Scientist: The target is a type III secretion protein from Pseudomonas tolaasii, possibly just one domain of it, and the binder is a nanobody.

Target sequence: MNDALAWARWWAFPWLTAHADWGRFSPETLYRSHHVSASAMLGISPCLAPPLSTAVLRLTQVSEQALDRALTLVDYISHNTAASFLPEDEQLWCRRFSKALPPNTLPLYDDAALHLLRLWVEPATWQRLRLRFARQRVLDLEKNERFFHDTHIRLDTLWQAVVWRITTLPTNGTPTDSNSLDTDDVMPSKT

Starting nanobody: EVQLVESGGGLVQPGGSLRLSCAASGRTSSIYRMGWFRQAPGKGRELVASIRADDPIAYYPDSVEGRFTISRDNAKRMVYLQMNSLRAEDTAVYYCAALVRLEPGEKETYWGQGTQVTVSS

Predicted structure:
Amino acid sequence: MNDALAWARWWAFPWLTAHADWGRFSPETLYRSHHVSASAMLGISPCLAPPLSTAVLRLTQVSEQALDRALTLVDYISHNTAASFLPEDEQLWCRRFSKALPPNTLPLYDDAALHLLRLWVEPATWQRLRLRFARQRVLDLEKNERFFHDTHIRLDTLWQAVVWRITTLPTNGTPTDSNSLDTDDVMPSKT
Amino acid sequence: EVQLVESGGGLVQPGGSLRLSCAASGRTSSIYRMGWFRQAPGKGRELVASIRADDPIAYYPDSVEGRFTISRDNAKRMVYLQMNSLRAEDTAVYYCAALVRLEPGEKETYWGQGTQVTVSS
Repeated sequence: MNDALAWARWWAFPWLTAHADWGRFSPETLYRSHHVSASAMLGISPCLAPPLSTAVLRLTQVSEQALDRALTLVDYISHNTAASFLPEDEQLWCRRFSKALPPNTLPLYDDAALHLLRLWVEPATWQRLRLRFARQRVLDLEKNERFFHDTHIRLDTLWQAVVWRITTLPTNGTPTDSNSLDTDDVMPSKT
Repeated sequence: EVQLVESGGGLVQPGGSLRLSCAASGRTSSIYRMGWFRQAPGKGRELVASIRADDPIAYYPDSVEGRFTISRDNAKRMVYLQMNSLRAEDTAVYYCAALVRLEPGEKETYWGQGTQVTVSS
């Protein structure tokens, strides 16, 4: 399926890839009345799909394990204040990357990576993307408006790099044939 | 405070299996993530499995993927590591760890005392 079609389908039916906590949705949601009910139940406002974001689309397609890995990488990069629950090679990558992103505006509270994801995307995109995560986790996050900063440019760099890593260097894959242990594992900063 | 106590280590032949258990006590509601680490002689401590406290999504490095399984029982405040197809290079002290929120913006890792796993032919 090409990316443009996958994007449009996800935008219209984000619950089809949702975490089980959000409920089960039947094929009847293809009909307008059931679609309206599903959207309302999930707190999704109708709106036109924005331009394709390849990085966001990949986050809707990867396994739950890969999605958790992405958030763990971001959490490590943003905090770097406690022992990481990442393999050593991933810790090394994160440390090299975090030197390129100043930590002065990082969130310090629960589920920092999920907060940064919410801040990175537009509100309508968040309404749909949040379904990839456990429902209570999202509800707890949405009660907490503690993080506010002006580093949105660096958020795009952060998420583009993390999505690249989890989609080109999967967890149970070997390093790529290119020397992935060098700085080549970190996307170059263009900013 | 969080206390972690491991059990289930021992001696096993290559290809064998062991199941490690970790009992968590104290302020366990503050735990974000639990995991298992191992430290072989002369090496640093490395992650071998982790799992979120609020979601059963697990993470494994390549060296153990497909052989080790982490699971949790929140009602019993237990975390388990099922280790299958054990190899000599799996010989290490295995530590249970918990990533705990102490205060807003402050996280800390708590460690158990460790349990020895020896894989020897």

Numbering runs sequentially along each chain, not by an antibody scheme. What is the site like?

Colleague: It combines target helices, bearing Glu64, Asp68, Thr72, Asp75 and Arg137, with target loops, bearing His19, Ser84, Phe85, Tyr109 and Asp110. Every structure and outcome here is computed, and none is measured. Each candidate is built on the best design so far, the incumbent, and compared with it.

Scientist: Take p.Thr109Asp. This CDR3 threonine grazes the target's Ala83 and Phe85. Is the variant predicted to bind less well than the incumbent?

Colleague: Yes, far less well. It has no reliable pose, and such light original contacts don't explain why.

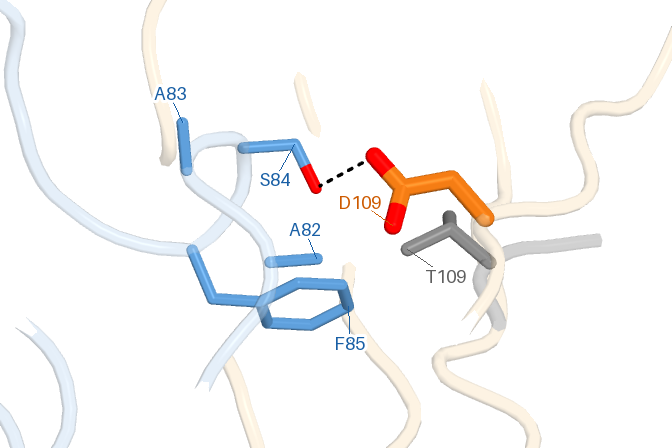
The p.Thr109Asp substitution near target Ser84 and Phe85, with the old side chain gray, the new one orange and target residues blue. In every panel, a dashed line is a polar contact in that particular model; the text counts only contacts that most of the models share.

Scientist: Asp54, in CDR2, brushes the target's Arg137. In the model, does p.Asp54Ile tighten or loosen the complex?

Colleague: It loosens it greatly, leaving no dependable pose. A hydrophobic side chain may suit these polar surroundings poorly.

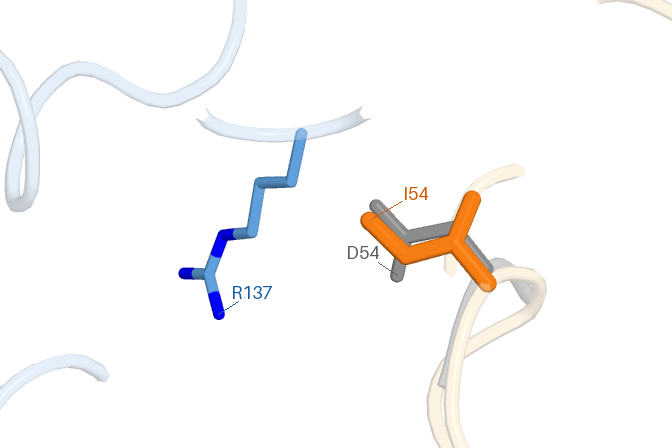
The p.Asp54Ile variant laid onto the incumbent's pose, beside target Arg137.

Scientist: In CDR3, Pro104 rests on the target's Tyr109, while Thr109 grazes target Ala83 and Phe85. Does p.Pro104Trp + p.Thr109Tyr improve predicted recognition?

Colleague: No, recognition worsens sharply, and the binder's placement becomes uncertain. The large rings may crowd the interface, but neither substitution can be blamed individually.

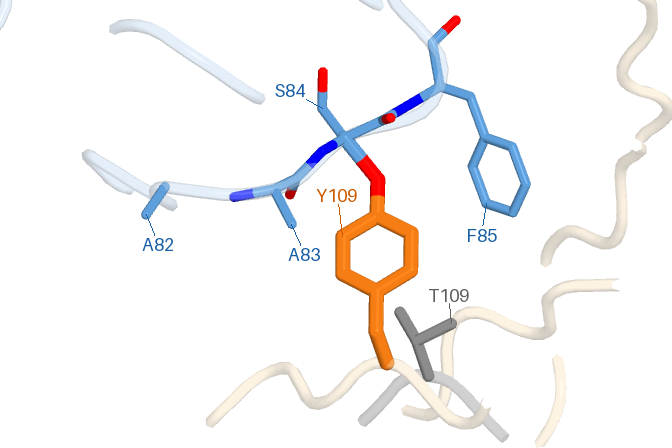
The p.Thr109Tyr substitution with target Ala82, Ala83, Ser84 and Phe85.

Scientist: Gly105, also in CDR3, lightly touches the target's Leu108 and Tyr109. Does p.Gly105Ser leave predicted affinity intact?

Colleague: No, it drops, and no clear pose emerges. Glycine allows backbone angles that other residues resist, and this loop may need them.

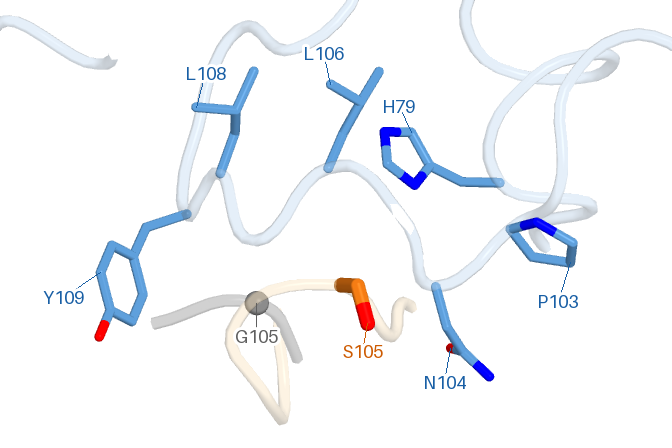
The p.Gly105Ser substitution near target His79, Leu108 and Tyr109.

Scientist: CDR2's Ile57 lies against the target's Glu64 and Asp68. Is p.Ile57Leu predicted to bind more strongly?

Colleague: No, much more weakly, with no trustworthy pose. Leucine is the same size but branches farther from the backbone, so the fit against this helix may depend on isoleucine's shape.

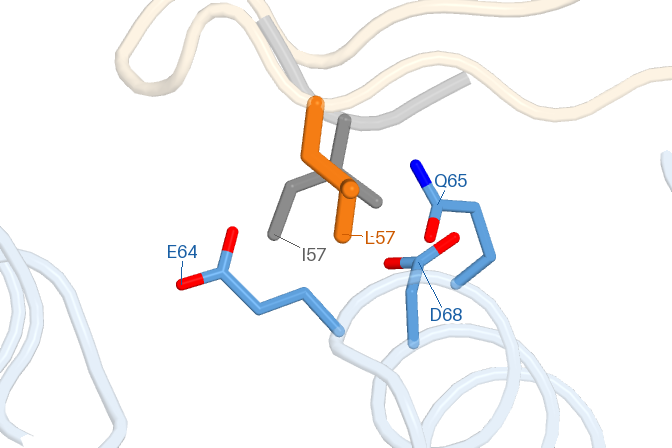
The p.Ile57Leu substitution with target Glu64, Gln65 and Asp68.

Scientist: Asp55, in CDR2, hydrogen-bonds to and presses against the target's His19, though it sits near the like charge of target Glu64. Is p.Asp55Asn expected to bind less well?

Colleague: Yes, by a wide margin, and the model finds no settled pose. Asparagine keeps the size but loses the charge, which suggests that a carboxylate by His19 is worth more than any relief from repulsion.

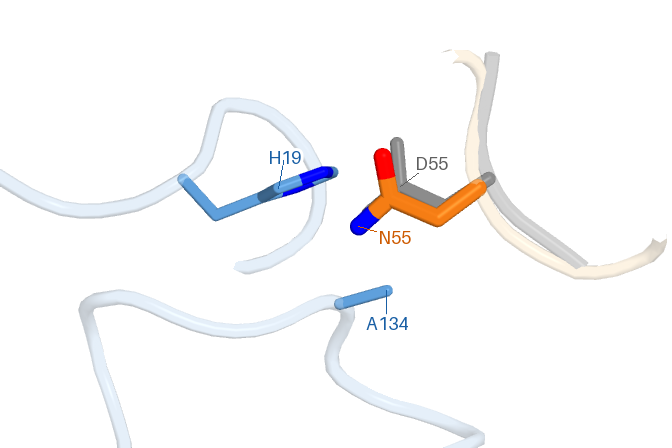
The p.Asp55Asn variant laid onto the incumbent's pose, with target His19 and Ala134.

Scientist: What about p.Pro104Gly, at the proline resting on target Tyr109? Is the modelled complex tighter or looser?

Colleague: Looser, with an uncertain pose. Proline probably offers both a compact surface for the tyrosine and a stiff backbone, and glycine offers neither.

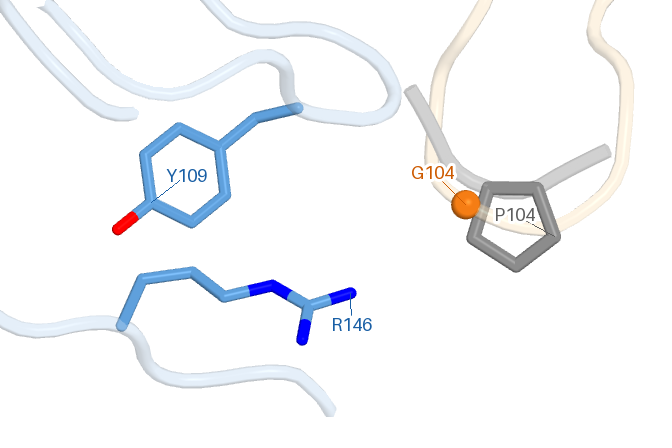
The p.Pro104Gly substitution with target Tyr109 and Arg146.

Scientist: Consider p.Gly105Tyr, at the glycine skimming target Leu108 and Tyr109. Does computed recognition improve?

Colleague: No, it falls steeply, and the binder has no definite placement. As with serine, a side chain may disturb the loop, and this one needs more room too.

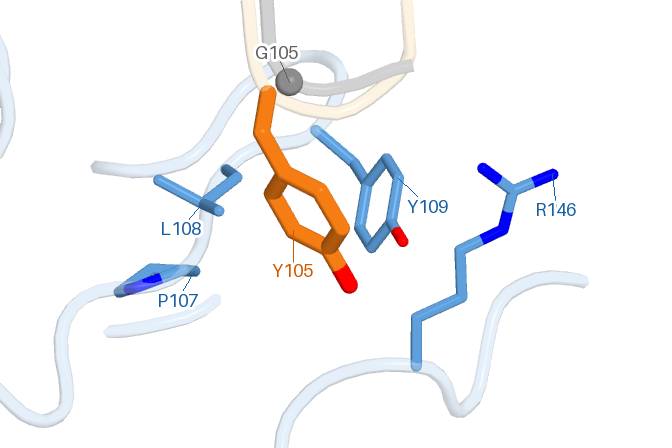
The p.Gly105Tyr variant laid onto the incumbent's pose, near target Pro107, Leu108 and Tyr109.

Scientist: With p.Asp55Glu, the acid bonded to target His19 and close to target Glu64 grows longer. Is predicted affinity intact?

Colleague: It actually increases, and this candidate becomes the incumbent. Glu55 keeps the hydrogen bond and packing with His19, and remains near Glu64. The unchanged contacts don't explain the gain, though the extra methylene may position the carboxylate more comfortably.

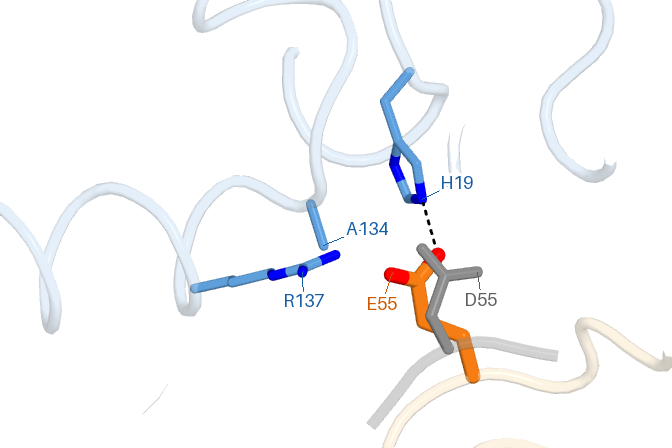
The p.Asp55Glu substitution with target His19, Ala134 and Arg137.

Scientist: CDR1's Arg33 forms a salt bridge with target Asp68, hydrogen-bonds to Thr72 and leans on Phe85. The binder's Ile57 now lies along target Glu64, Gln65 and Asp68. Is p.Arg33Leu + p.Ile57Gly predicted to bind more strongly?

Colleague: No, far more weakly, without a credible pose. Leucine cannot make arginine's polar bonds, and glycine has no side chain to pack on the helix. Either loss, or both, could be responsible.

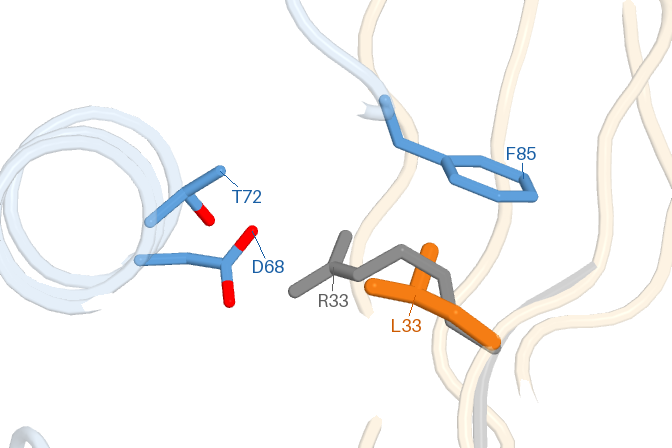
The p.Arg33Leu substitution laid onto the incumbent's pose, with target Asp68, Thr72 and Phe85.

Scientist: In this incumbent, Gly105 makes a backbone hydrogen bond to the target's Asp110. Is p.Gly105Trp predicted to bind less well?

Colleague: Yes, less well. The tryptophan settles against target Pro107, but the bond to Asp110 disappears, as does the packing of binder Ala97 on target Phe85. With small and large replacements all faring worse, the loop seems to depend on glycine's freedom.

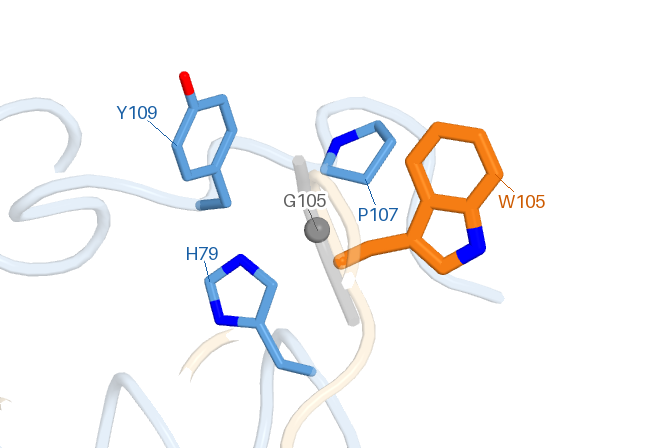
The p.Gly105Trp substitution near target His79, Pro107 and Tyr109, with the old binder laid onto the new pose.

Scientist: Gly35, in CDR1, only just reaches the target's Phe85. Does p.Gly35Asn tighten or loosen the modelled complex?

Colleague: It loosens it severely, and no firm pose remains. The glycine probably leaves room for the phenyl ring, and a polar amide would intrude on that space.

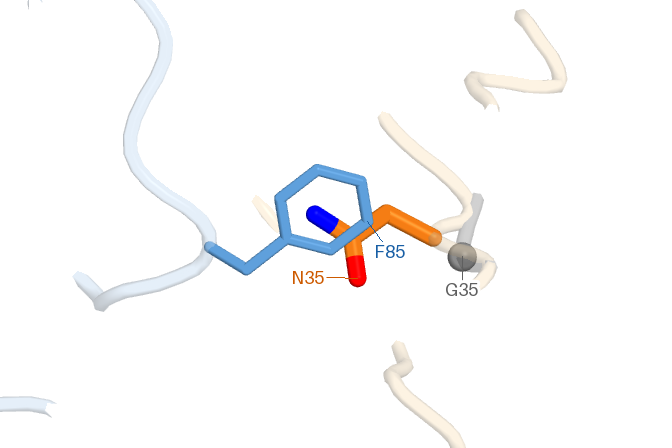
The p.Gly35Asn variant laid onto the incumbent's pose, beside target Phe85.

Scientist: The binder's Asp54 now has no lasting contact with the target. Does p.Asp54Leu improve predicted recognition?

Colleague: No, recognition is much worse, and the pose is unresolved. Contacts don't account for that. Since isoleucine also does badly, the aspartate may support CDR2's shape or suit its exposure to water.

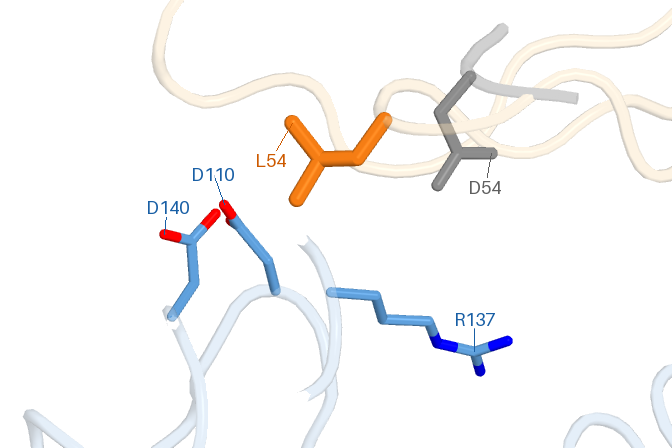
The p.Asp54Leu substitution with target Asp110, Arg137 and Asp140.

Scientist: Leu99, in CDR3, sits against the target's Phe85. Does p.Leu99Arg preserve computed affinity?

Colleague: No, it drops heavily, with no convincing pose. The likely cost is putting a long, charged side chain into the hydrophobic lining around that ring.

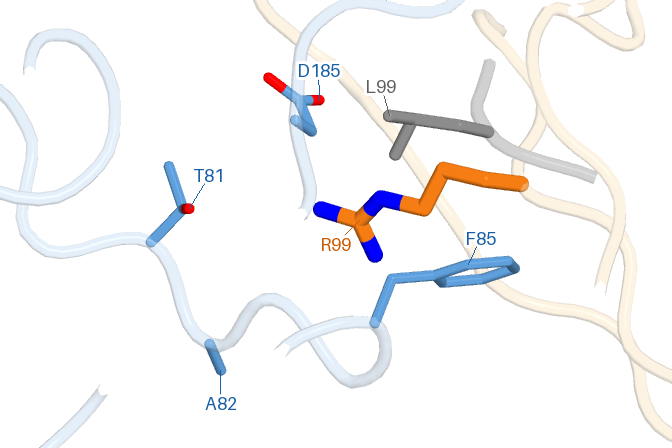
The p.Leu99Arg substitution with target Thr81, Ala82 and Phe85.

Scientist: CDR2's Arg52 now forms a salt bridge with target Asp68, while lying near the like-charged target Arg137. CDR3's Glu103 grazes target Asp110. Is p.Arg52Tyr + p.Glu103Ile predicted to bind more strongly?

Colleague: No, far more weakly, and the model cannot place it with confidence. Losing the salt bridge may outweigh any easing of repulsion, but the two substitutions can't be separated.

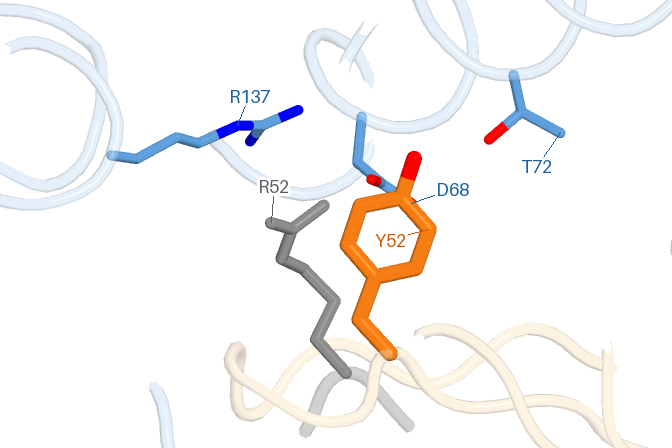
The p.Arg52Tyr substitution with target Asp68, Thr72 and Arg137.

Scientist: Glu106, in CDR3, makes no consistent contact with the target. Is p.Glu106Pro expected to bind less well than the incumbent?

Colleague: No, it binds better in the model and takes over as incumbent, carrying Glu55 along. Pro106 packs against target Asn80. The binder's Lys107 gains a backbone-to-backbone hydrogen bond with Asn80 and contact with target Thr81. Binder Arg101 gives up packing on target Asp110 but hydrogen-bonds to the backbone of target Tyr109. Proline restricts the backbone, so it may hold CDR3 in a shape that matches the Asn80 loop.

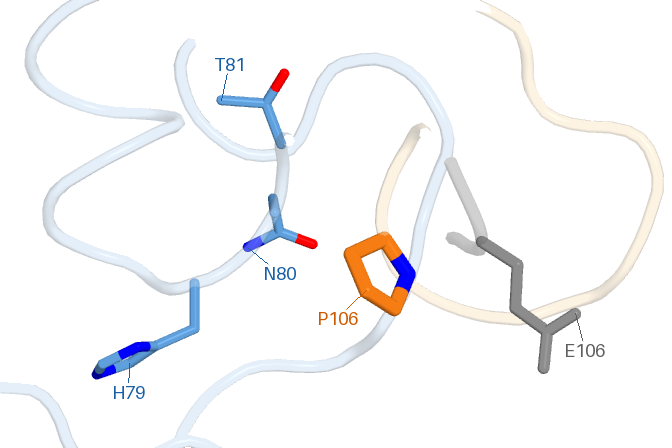
The p.Glu106Pro substitution with target His79, Asn80 and Thr81, the old binder laid onto the new pose.

Scientist: CDR2's Ala58 brushes target Gln65, and the binder's Thr109 now hydrogen-bonds to target Ser84. Does p.Ala58Thr + p.Thr109Asp tighten or loosen the modelled complex?

Colleague: It tightens it, and both substitutions are kept. Thr58 still only brushes Gln65, while Asp109 keeps the hydrogen bond to Ser84 and packs against it too. Binder Glu103 now touches target Asp110 and hydrogen-bonds to its backbone despite their like charges, and binder Arg101 loses its bond to target Tyr109.

On its own, p.Thr109Asp does far worse in the starting design. Perhaps the altered CDR3 now presents it better to Ser84, or perhaps Thr58 matters. Neither substitution can take sole credit.

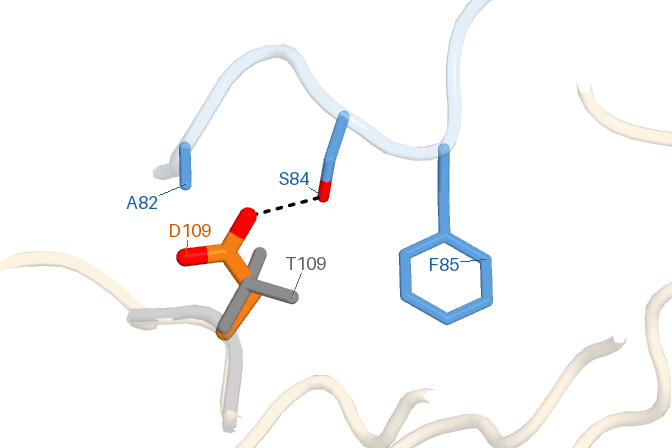
The p.Thr109Asp substitution with target Ala82, Ser84 and Phe85.

Scientist: Which design is best overall?

Colleague: That one, with p.Asp55Glu + p.Ala58Thr + p.Glu106Pro + p.Thr109Asp. It is predicted to bind far better than the start, with a confidently modelled interface.

Final sequence: EVQLVESGGGLVQPGGSLRLSCAASGRTSSIYRMGWFRQAPGKGRELVASIRADEPITYYPDSVEGRFTISRDNAKRMVYLQMNSLRAEDTAVYYCAALVRLEPGPKEDYWGQGTQVTVSS

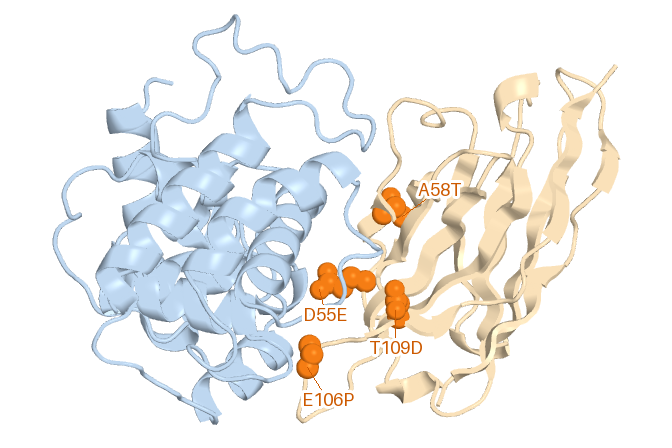
The whole final complex, with the target pale blue, the binder pale orange and side chains that differ from the start as orange spheres.

Scientist: So what does this target want from a binder?

Colleague: The predictions favor a largely hydrophobic cradle for target Phe85, formed by binder Arg33, Phe37, Leu47, Ser50, Ala97 and Leu99, with Gly35 leaving room. They favor positive side chains facing the target's acids: Arg33 and Arg52 at Asp68, Lys107 at Asp75, and Arg101 at Asp110. In CDR2, they prefer glutamate at 55 for target His19, isoleucine at 57 against the helix, and aspartate retained at 54. In CDR3, they favor Pro104, Gly105 and Pro106, probably for loop shape. Aspartate at 109 suits target Ser84, but is supported only alongside the other retained substitutions.

They disfavor added charge or polar bulk at binder positions 99 and 35, hydrophobic residues at 54, neutralizing 55, and replacing Gly105. A residue that hardly touches this target is not necessarily free to change.